The binder covered a surface of a DUF3168 domain-containing protein from Bacillaceae made up of one face of a helix, the exposed edge of a strand and the long loop that follows it. The binder, a 65-residue miniprotein, laid its fourth strand alongside the target's strand and set its own helix against the loop.

Target sequence: MMNLLKYLFTLLSQAQKPVYFEQAPEKDSITLAPPKFPYIVFKLPDSLNVENDRQDYSLIIDIWDNRTDTTALENLTSQVDKLLYRLRVTDMNQFLMFERENRLMIPDEDTSIKRRQLQYTVKQYER

Starting binder sequence: SSEKLEGAEVIFDELKDRWFFIVDAEGLFQANPEYTFKTKKKAIKAAKIAVKNAKKIVEEMRANQ

Co-folded model of the target and the binder:
């Protein structure tokens, strides 16, 4: 059985930026420093059993940066979306389908902090 | 290929022909693709250090409460 979290870490790491699950920590355990901008945080907040052999997960990906010029942040967001857009993954026991639901700019109360959010449904079928 | 450790997993990235790791310790769940390694052995050593760091970070947070 494929481990979805492990797969997502591997996939998102192709963007060459730090990747965290659920929240970015105050200190990165690999560097012992605060997370280096830009960085990626992903969450799997909800799942739904649609049928006996199908589970749907909500996948939320936040991409954080602190630069005034957001061109690089937009490019990184597009790069991450390209990794996941209409992605289909097969292993011996499962099939995954990724469907993009939204791409958002989310303002932060600290105006120096920039945030882009990608939302997907991950359909997991058991074989 | 991969190898699971206490609080981490080392993974071979076939596209880069290098090893990296995921930390899953003390509520810290993370990867950093800037830190890759030519050999599995080096990745394992680095992963163990990162797990030890995760324990220190959590202990420091508790001490500051």
């Amino acid at each position: 059985m494929m481990n979805l979290l492990k797969y997502l870490f591997t996939l998102l790491s192709q963007a060459q930026k730090p990747v965290y699950f659920e929240q970015a920590p105050e200190k990165d355990s690999i560097t012992l420093a605060p997370p280096k901008f830009p960085y990626i945080v992903f969450k799997l907040p909800d799942s739904l059993n649609v049928e006996n052999d199908r589970q749907d997960y909500s996948l939320i990906i936040d991409i954080w940066d602190n630069r005034t010029d957001t061109t690089a942040l937009e490019n990184l967001t597009s790069q991450v979306d390209k990794l996941l857009y209409r992605l289909r993954v097969t292993d011996m026991n499962q099939f995954l389908m990724f469907e993009r639901e939204n791409r958002l700019m989310i303002p932060d109360e600290d105006t120096s902090i920039k945030r882009r959010q990608l939302q997907y449904t991950v359909k997991q079928y058991e074989r | 290929s991969s190898e699971k450790l206490e609080g981490a997993e080392v993974i071979f990235d076939e596209l880069k022909d290098r090893w990296f790791f995921i930390v899953d310790a003390e509520g810290l769940f993370q990867a950093n693709p800037e830190y890759t390694f030519k050999t599995k052995k080096k990745a394992i050593k680095a992963a163990k250090i990162a797990v030890k760091n995760a324990k220190k970070i959590v202990e420091e947070m508790r001490a500051n409460q």

All structures and binding effects described here were computed, and none has been tested by experiment. Each design was compared with its parent, the best design up to that point.

## E34Y

E34, in the loop after the binder's fourth strand, formed a salt bridge with target K36. With E34Y, predicted affinity decreased. The tyrosine hydrogen-bonded to target K17 and the backbone of Q16 and lay against P18. These contacts brought no net benefit, perhaps because a bulky ring was awkward to accommodate in this loop.

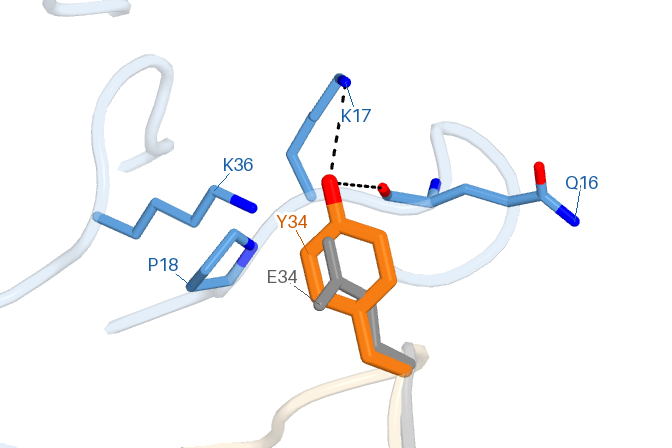
Binder E34Y near target Q16, K17, P18 and K36, with the old side chain gray, the new one orange and target residues blue. In every panel, a dashed line is a polar contact in that particular model; only those that persist from model to model count as bonds in the text.

## L28V

L28, on the binder's fourth strand, rested against target P25. Shortening it with L28V reduced predicted binding. Valine only grazed target S29, and binder V23 lost its contact with target I30. The shorter, beta-branched side chain probably could not fill the space beside the target loop.

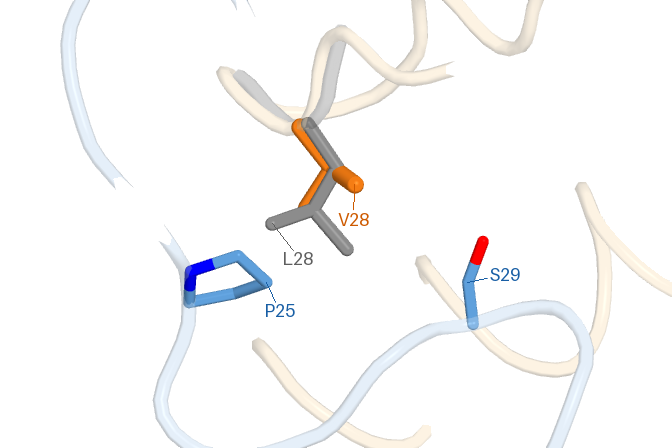
Binder L28V with target P25 and S29.

## E34Q

E34Q removed the charge from the binder glutamate that paired with target K36, while keeping its size. Predicted binding was essentially unchanged. Glutamine found no stable partner, and neighboring binder N32 shifted from target P18 to I30. The salt bridge therefore seemed dispensable, and its loss alone was unlikely to explain the tyrosine result.

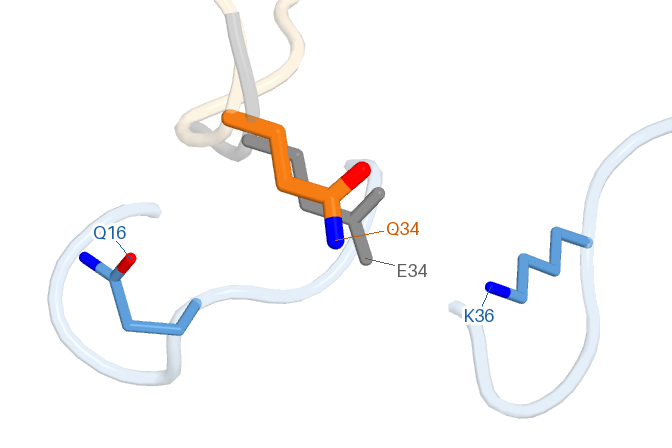
Binder E34Q with target Q16 and K36.

## Q30I/Y35G

Binder Q30, on the fourth strand, lay against target Y20 and hydrogen-bonded to D28 and S29, including the S29 backbone. Binder Y35, in the following loop, covered target I30 and T31. Predicted affinity fell sharply with Q30I/Y35G, and the complex could not be modeled reliably. Isoleucine cannot make glutamine's side-chain hydrogen bonds, and glycine has no ring to cover a hydrophobic surface, so either mutation could have been responsible.

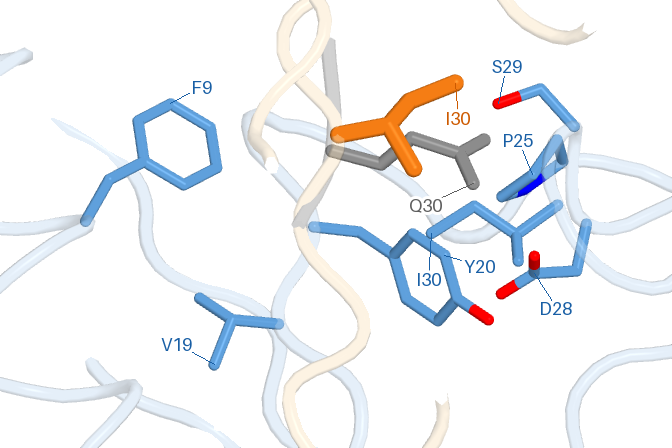
Binder Q30I with target F9, V19, Y20, P25, D28, S29 and I30.

## I11E/A31V

I11, on the binder's second strand, touched target K6. Binder A31 sat against target F9 and made a backbone hydrogen bond with V19. Together, I11E/A31V greatly reduced predicted binding and left the binder's placement uncertain. Valine may have crowded the paired strands, or glutamate may have disturbed a nonpolar contact, but the two effects could not be separated.

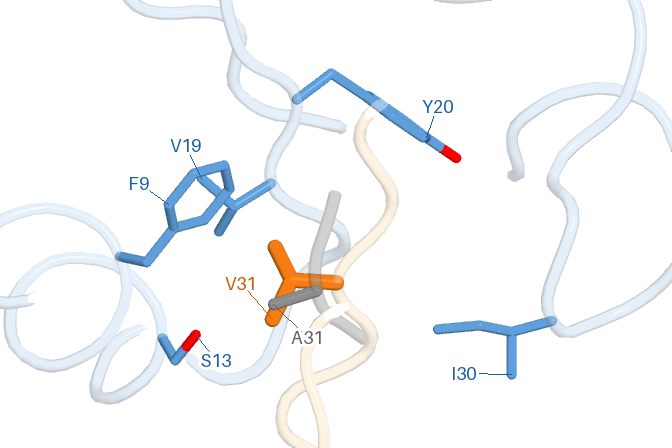
Binder A31V, overlaid on the parent's pose, with target F9, S13, V19, Y20 and I30.

## N32T

Binder N32, just past the fourth strand, contacted target P18. N32T caused a large decrease in predicted affinity. Threonine instead hydrogen-bonded to target D28 and touched I30, while binder V23 lost hold of I30. These contacts did little to explain so large an effect. Asparagine readily adopts turn conformations that threonine disfavors, so the cost may have lain in the loop's backbone.

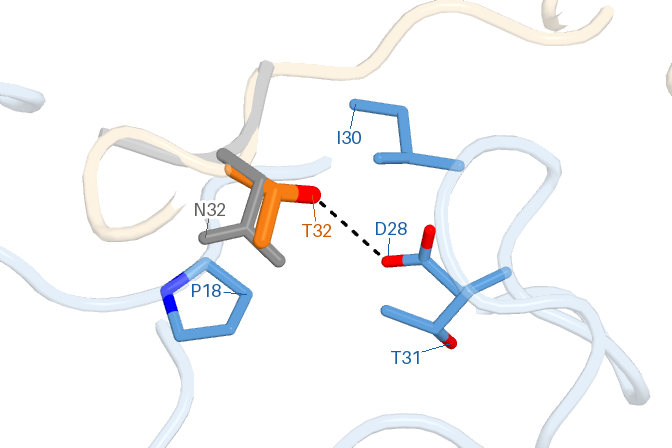
Binder N32T with target P18, D28, I30 and T31.

## F29W

F29, on the binder's fourth strand, met target L5, F9 and F21, and its backbone hydrogen-bonded to that of F21. Enlarging the ring with F29W left predicted binding about the same. Tryptophan kept these interactions and reached target M2, but binder V23 and L28 lost their contacts with target I30 and P25, respectively. The site evidently had room for more aromatic surface without rewarding it.

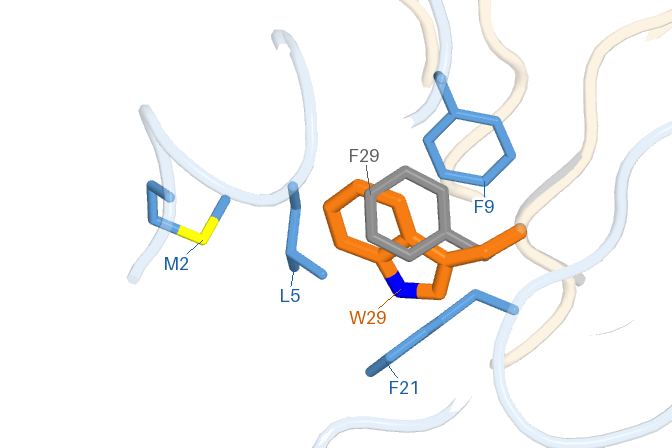
Binder F29W with target M2, L5, F9 and F21.

## P33T

Binder P33 nestled against target S13, Q16 and K17, where the target helix gives way to a loop. Predicted affinity decreased with P33T. Threonine still touched S13 and hydrogen-bonded to its backbone, but no longer met Q16 or K17. Elsewhere, a hydrogen bond formed between binder D13 and target Q14, and one between binder S2 and target K6 disappeared. Proline's fit and rigidity were probably worth more than the new polar contacts.

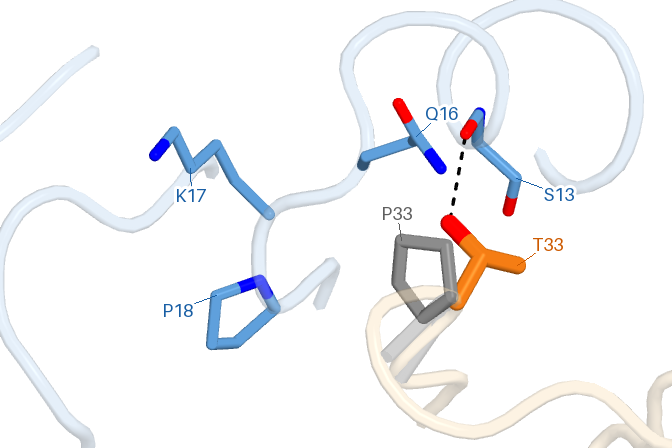
Binder P33T with target S13, Q16, K17 and P18.

## P33N

P33N put a different polar residue in place of the binder proline that touched target S13, Q16 and K17. Predicted binding was reduced. Like threonine, asparagine contacted S13 and bonded to its backbone while giving up Q16 and K17. The shared pattern suggested that the proline ring itself mattered.

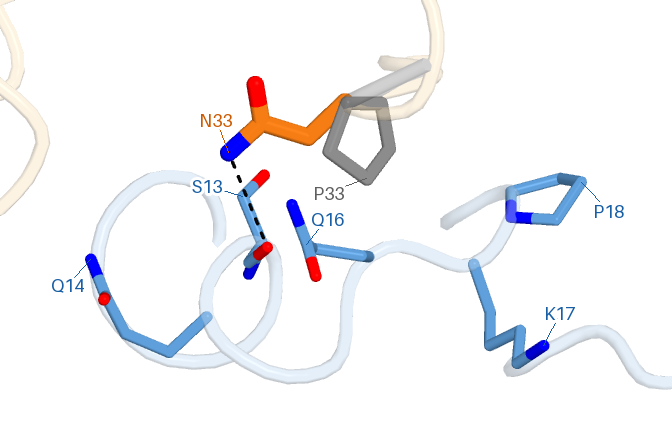
Binder P33N with target S13, Q14, Q16, K17 and P18.

## F21A

F21, on the binder's third strand, leaned on target I30. Removing its ring with F21A made little difference to predicted affinity. Alanine scarcely reached I30, and binder L28 lost target P25, while binder N32 and E34 gained polar contacts with target D28 and K17, respectively. Those gains may have compensated, or the other binder residues around I30 may have sufficed.

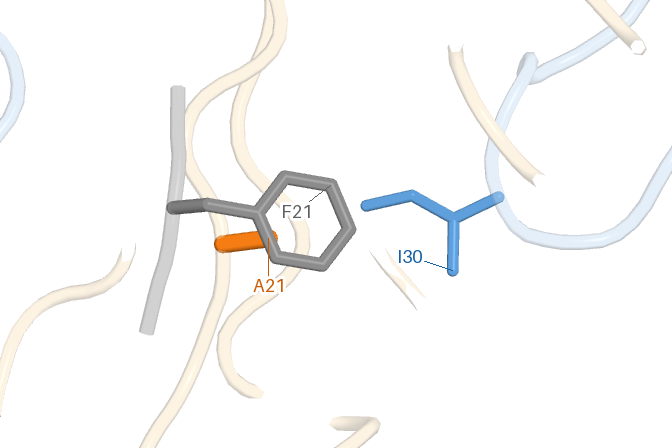
Binder F21A with target I30.

## F20W/M61R

F20, on the binder's third strand, touched T10 of the target helix, whereas M61, on the binder helix, made no lasting target contact. F20W/M61R improved predicted binding, and this design became the parent. Tryptophan spanned target F9 and T10, while arginine still had no steady partner. Broader coverage of the helix was a plausible cause, although neither mutation was tried alone and an indirect contribution from R61 remained possible.

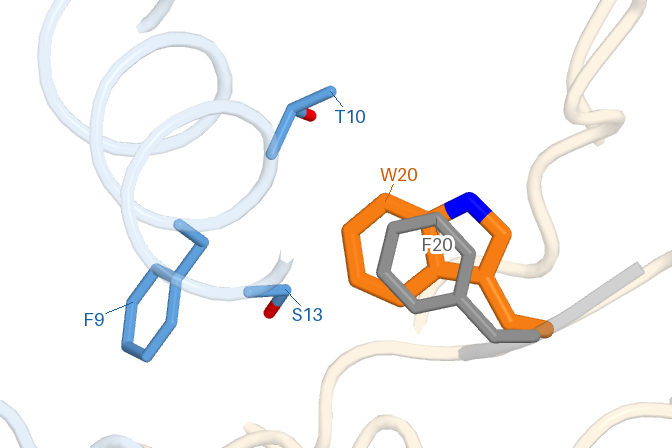
Binder F20W with target F9, T10 and S13.

## L28F

In the new parent, binder L28 still contacted target P25. Predicted affinity held about level with L28F, which was not kept. Phenylalanine retained P25 and added target S29, but the backbone hydrogen bond between binder F29 and target F21 was lost amid other small rearrangements. Taken with valine, this suggested that the position needed at least leucine's reach and gained nothing from extra bulk.

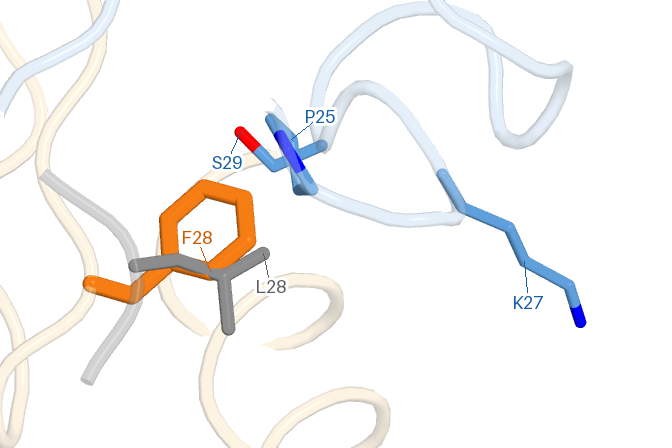
Binder L28F with target P25, K27 and S29.

## K16S

K16, in a binder loop, only brushed target Q16 in this parent. K16S had no appreciable effect on predicted binding and was not carried forward. Serine made no persistent contact, consistent with a peripheral position where the flexible lysine had contributed little.

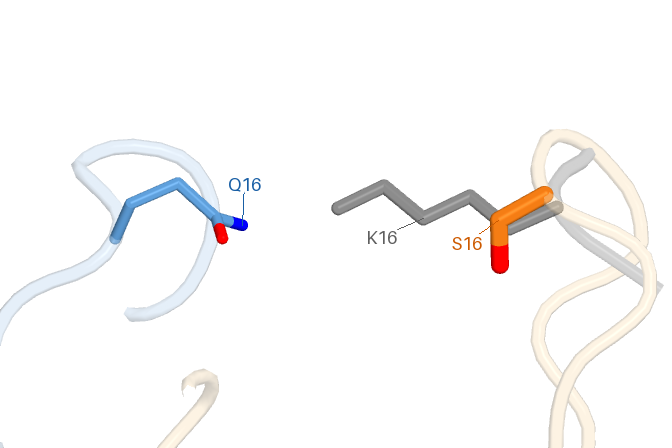
Binder K16S with target Q16.

## A54T/I57V

On the binder helix, A54 lay just within reach of target S29, and I57 rested against target K27, S29 and L32. Predicted affinity dropped steeply with A54T/I57V. Threonine hydrogen-bonded to S29, but valine retained only K27, and binder V23 and F29 lost target I30 and L5, respectively. Adding bulk at one position while trimming the other may have unseated the helix from the loop, though neither mutation could be blamed individually.

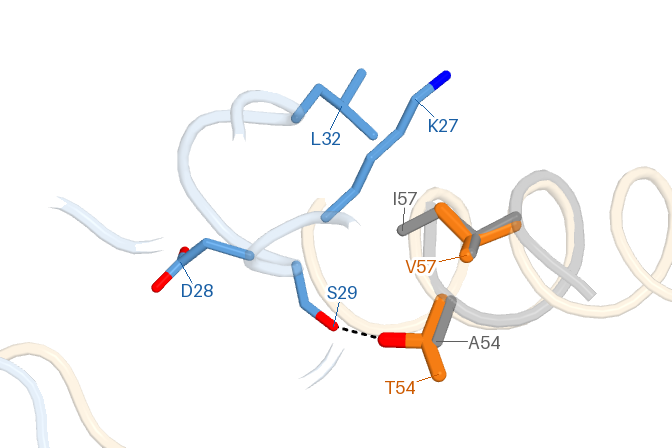
Binder A54T/I57V with target K27, D28, S29 and L32.

## Y35W

Y35W enlarged the binder loop tyrosine that covered target I30 and T31. Predicted binding was greatly reduced. Tryptophan kept I30 but lost T31, suggesting that the wider ring fitted this site poorly. Position 35 had also been changed in the unfavorable Q30I/Y35G pair, and this single mutation showed that it was sensitive in its own right.

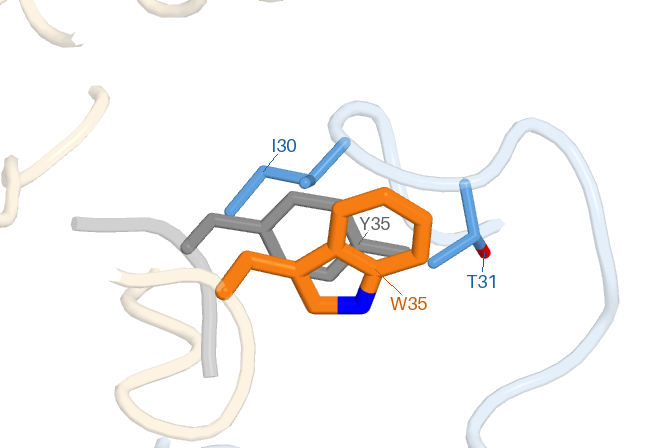
Binder Y35W with target I30 and T31.

## F29K

F29K placed a charged residue where the binder's phenylalanine met target L5, F9 and F21. Predicted affinity increased, and the mutation joined F20W/M61R in the parent. Lysine kept the same partners and the backbone hydrogen bond to F21, so the contacts did not explain the gain. Its methylene chain can lie along hydrophobic residues with the amino group exposed, possibly near an aromatic face. With tryptophan neutral here, aromatic bulk appeared unnecessary.

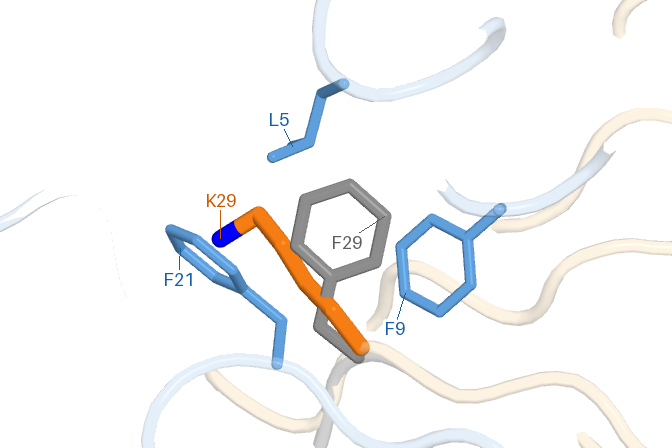
Binder F29K with target L5, F9 and F21.

## K56E

K56, on the binder helix, had no steady contact with the target. Reversing its charge with K56E improved predicted binding, and the mutation was kept. Glutamate made no stable target contact either, and binder I57 lost target L32. The cause was not visible at the interface, although longer-range electrostatics or a more stable helix could have contributed.

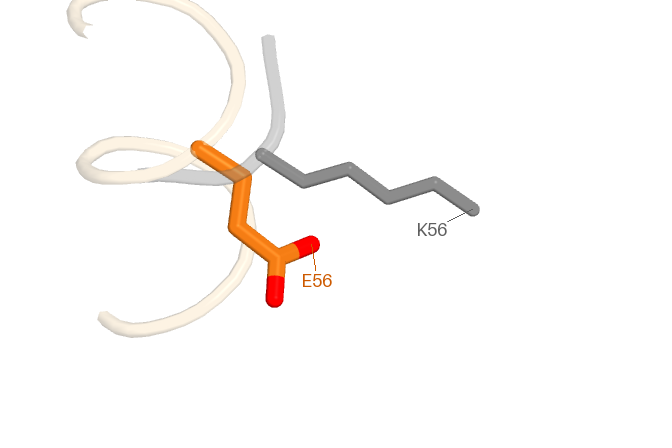
Binder K56E, with no target residue close enough to be drawn.

## What the predictions favored

The best design carried F20W/F29K/K56E/M61R, and its predicted binding was much better than that of the starting design, with a confidently modeled interface.

Final binder sequence: SSEKLEGAEVIFDELKDRWWFIVDAEGLKQANPEYTFKTKKKAIKAAKIAVKNAKEIVEERRANQ

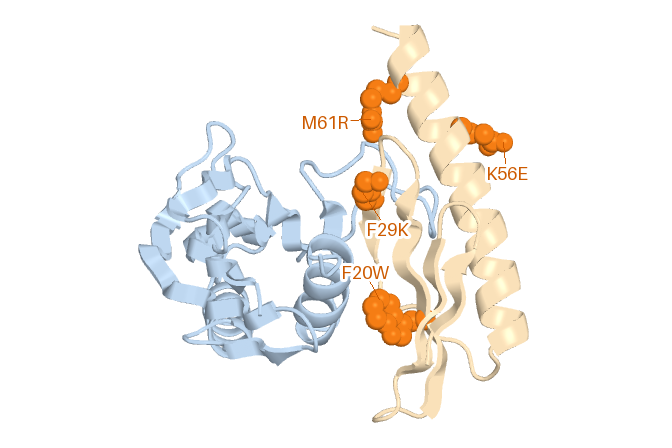
The final complex, with the target pale blue, the binder pale orange and the side chains that differ from the start as orange spheres.

The predictions favored a binder that paired with the target's strand, through backbone hydrogen bonds from binder positions 29 and 31 to target F21 and V19. Lysine was preferred over the aromatic residues tried at 29, and leucine or phenylalanine over valine at 28. Against the target helix, binder I22 covered K6 and F9, and W20 was favored in combination with R61. Away from direct contact, glutamate was preferred to lysine at binder position 56.

The binder loop was especially selective, favoring asparagine at 32, proline at 33 against the end of the target helix, and tyrosine at 35 over target I30 and T31. Binder Q30 supplied hydrogen bonds to target D28 and S29, small A31 fitted against target F9, and A54 and I57 faced the target loop. These four were changed only in double mutants, so the case for keeping each was less direct. Binder K16, F21 and the charge of E34 appeared dispensable.

The predictions argued against threonine at binder position 32, polar replacements for P33, and larger side chains at 34 or 35. New hydrogen bonds repeatedly accompanied lower predicted affinity, so on this target they were a poor trade for a side chain that already fitted.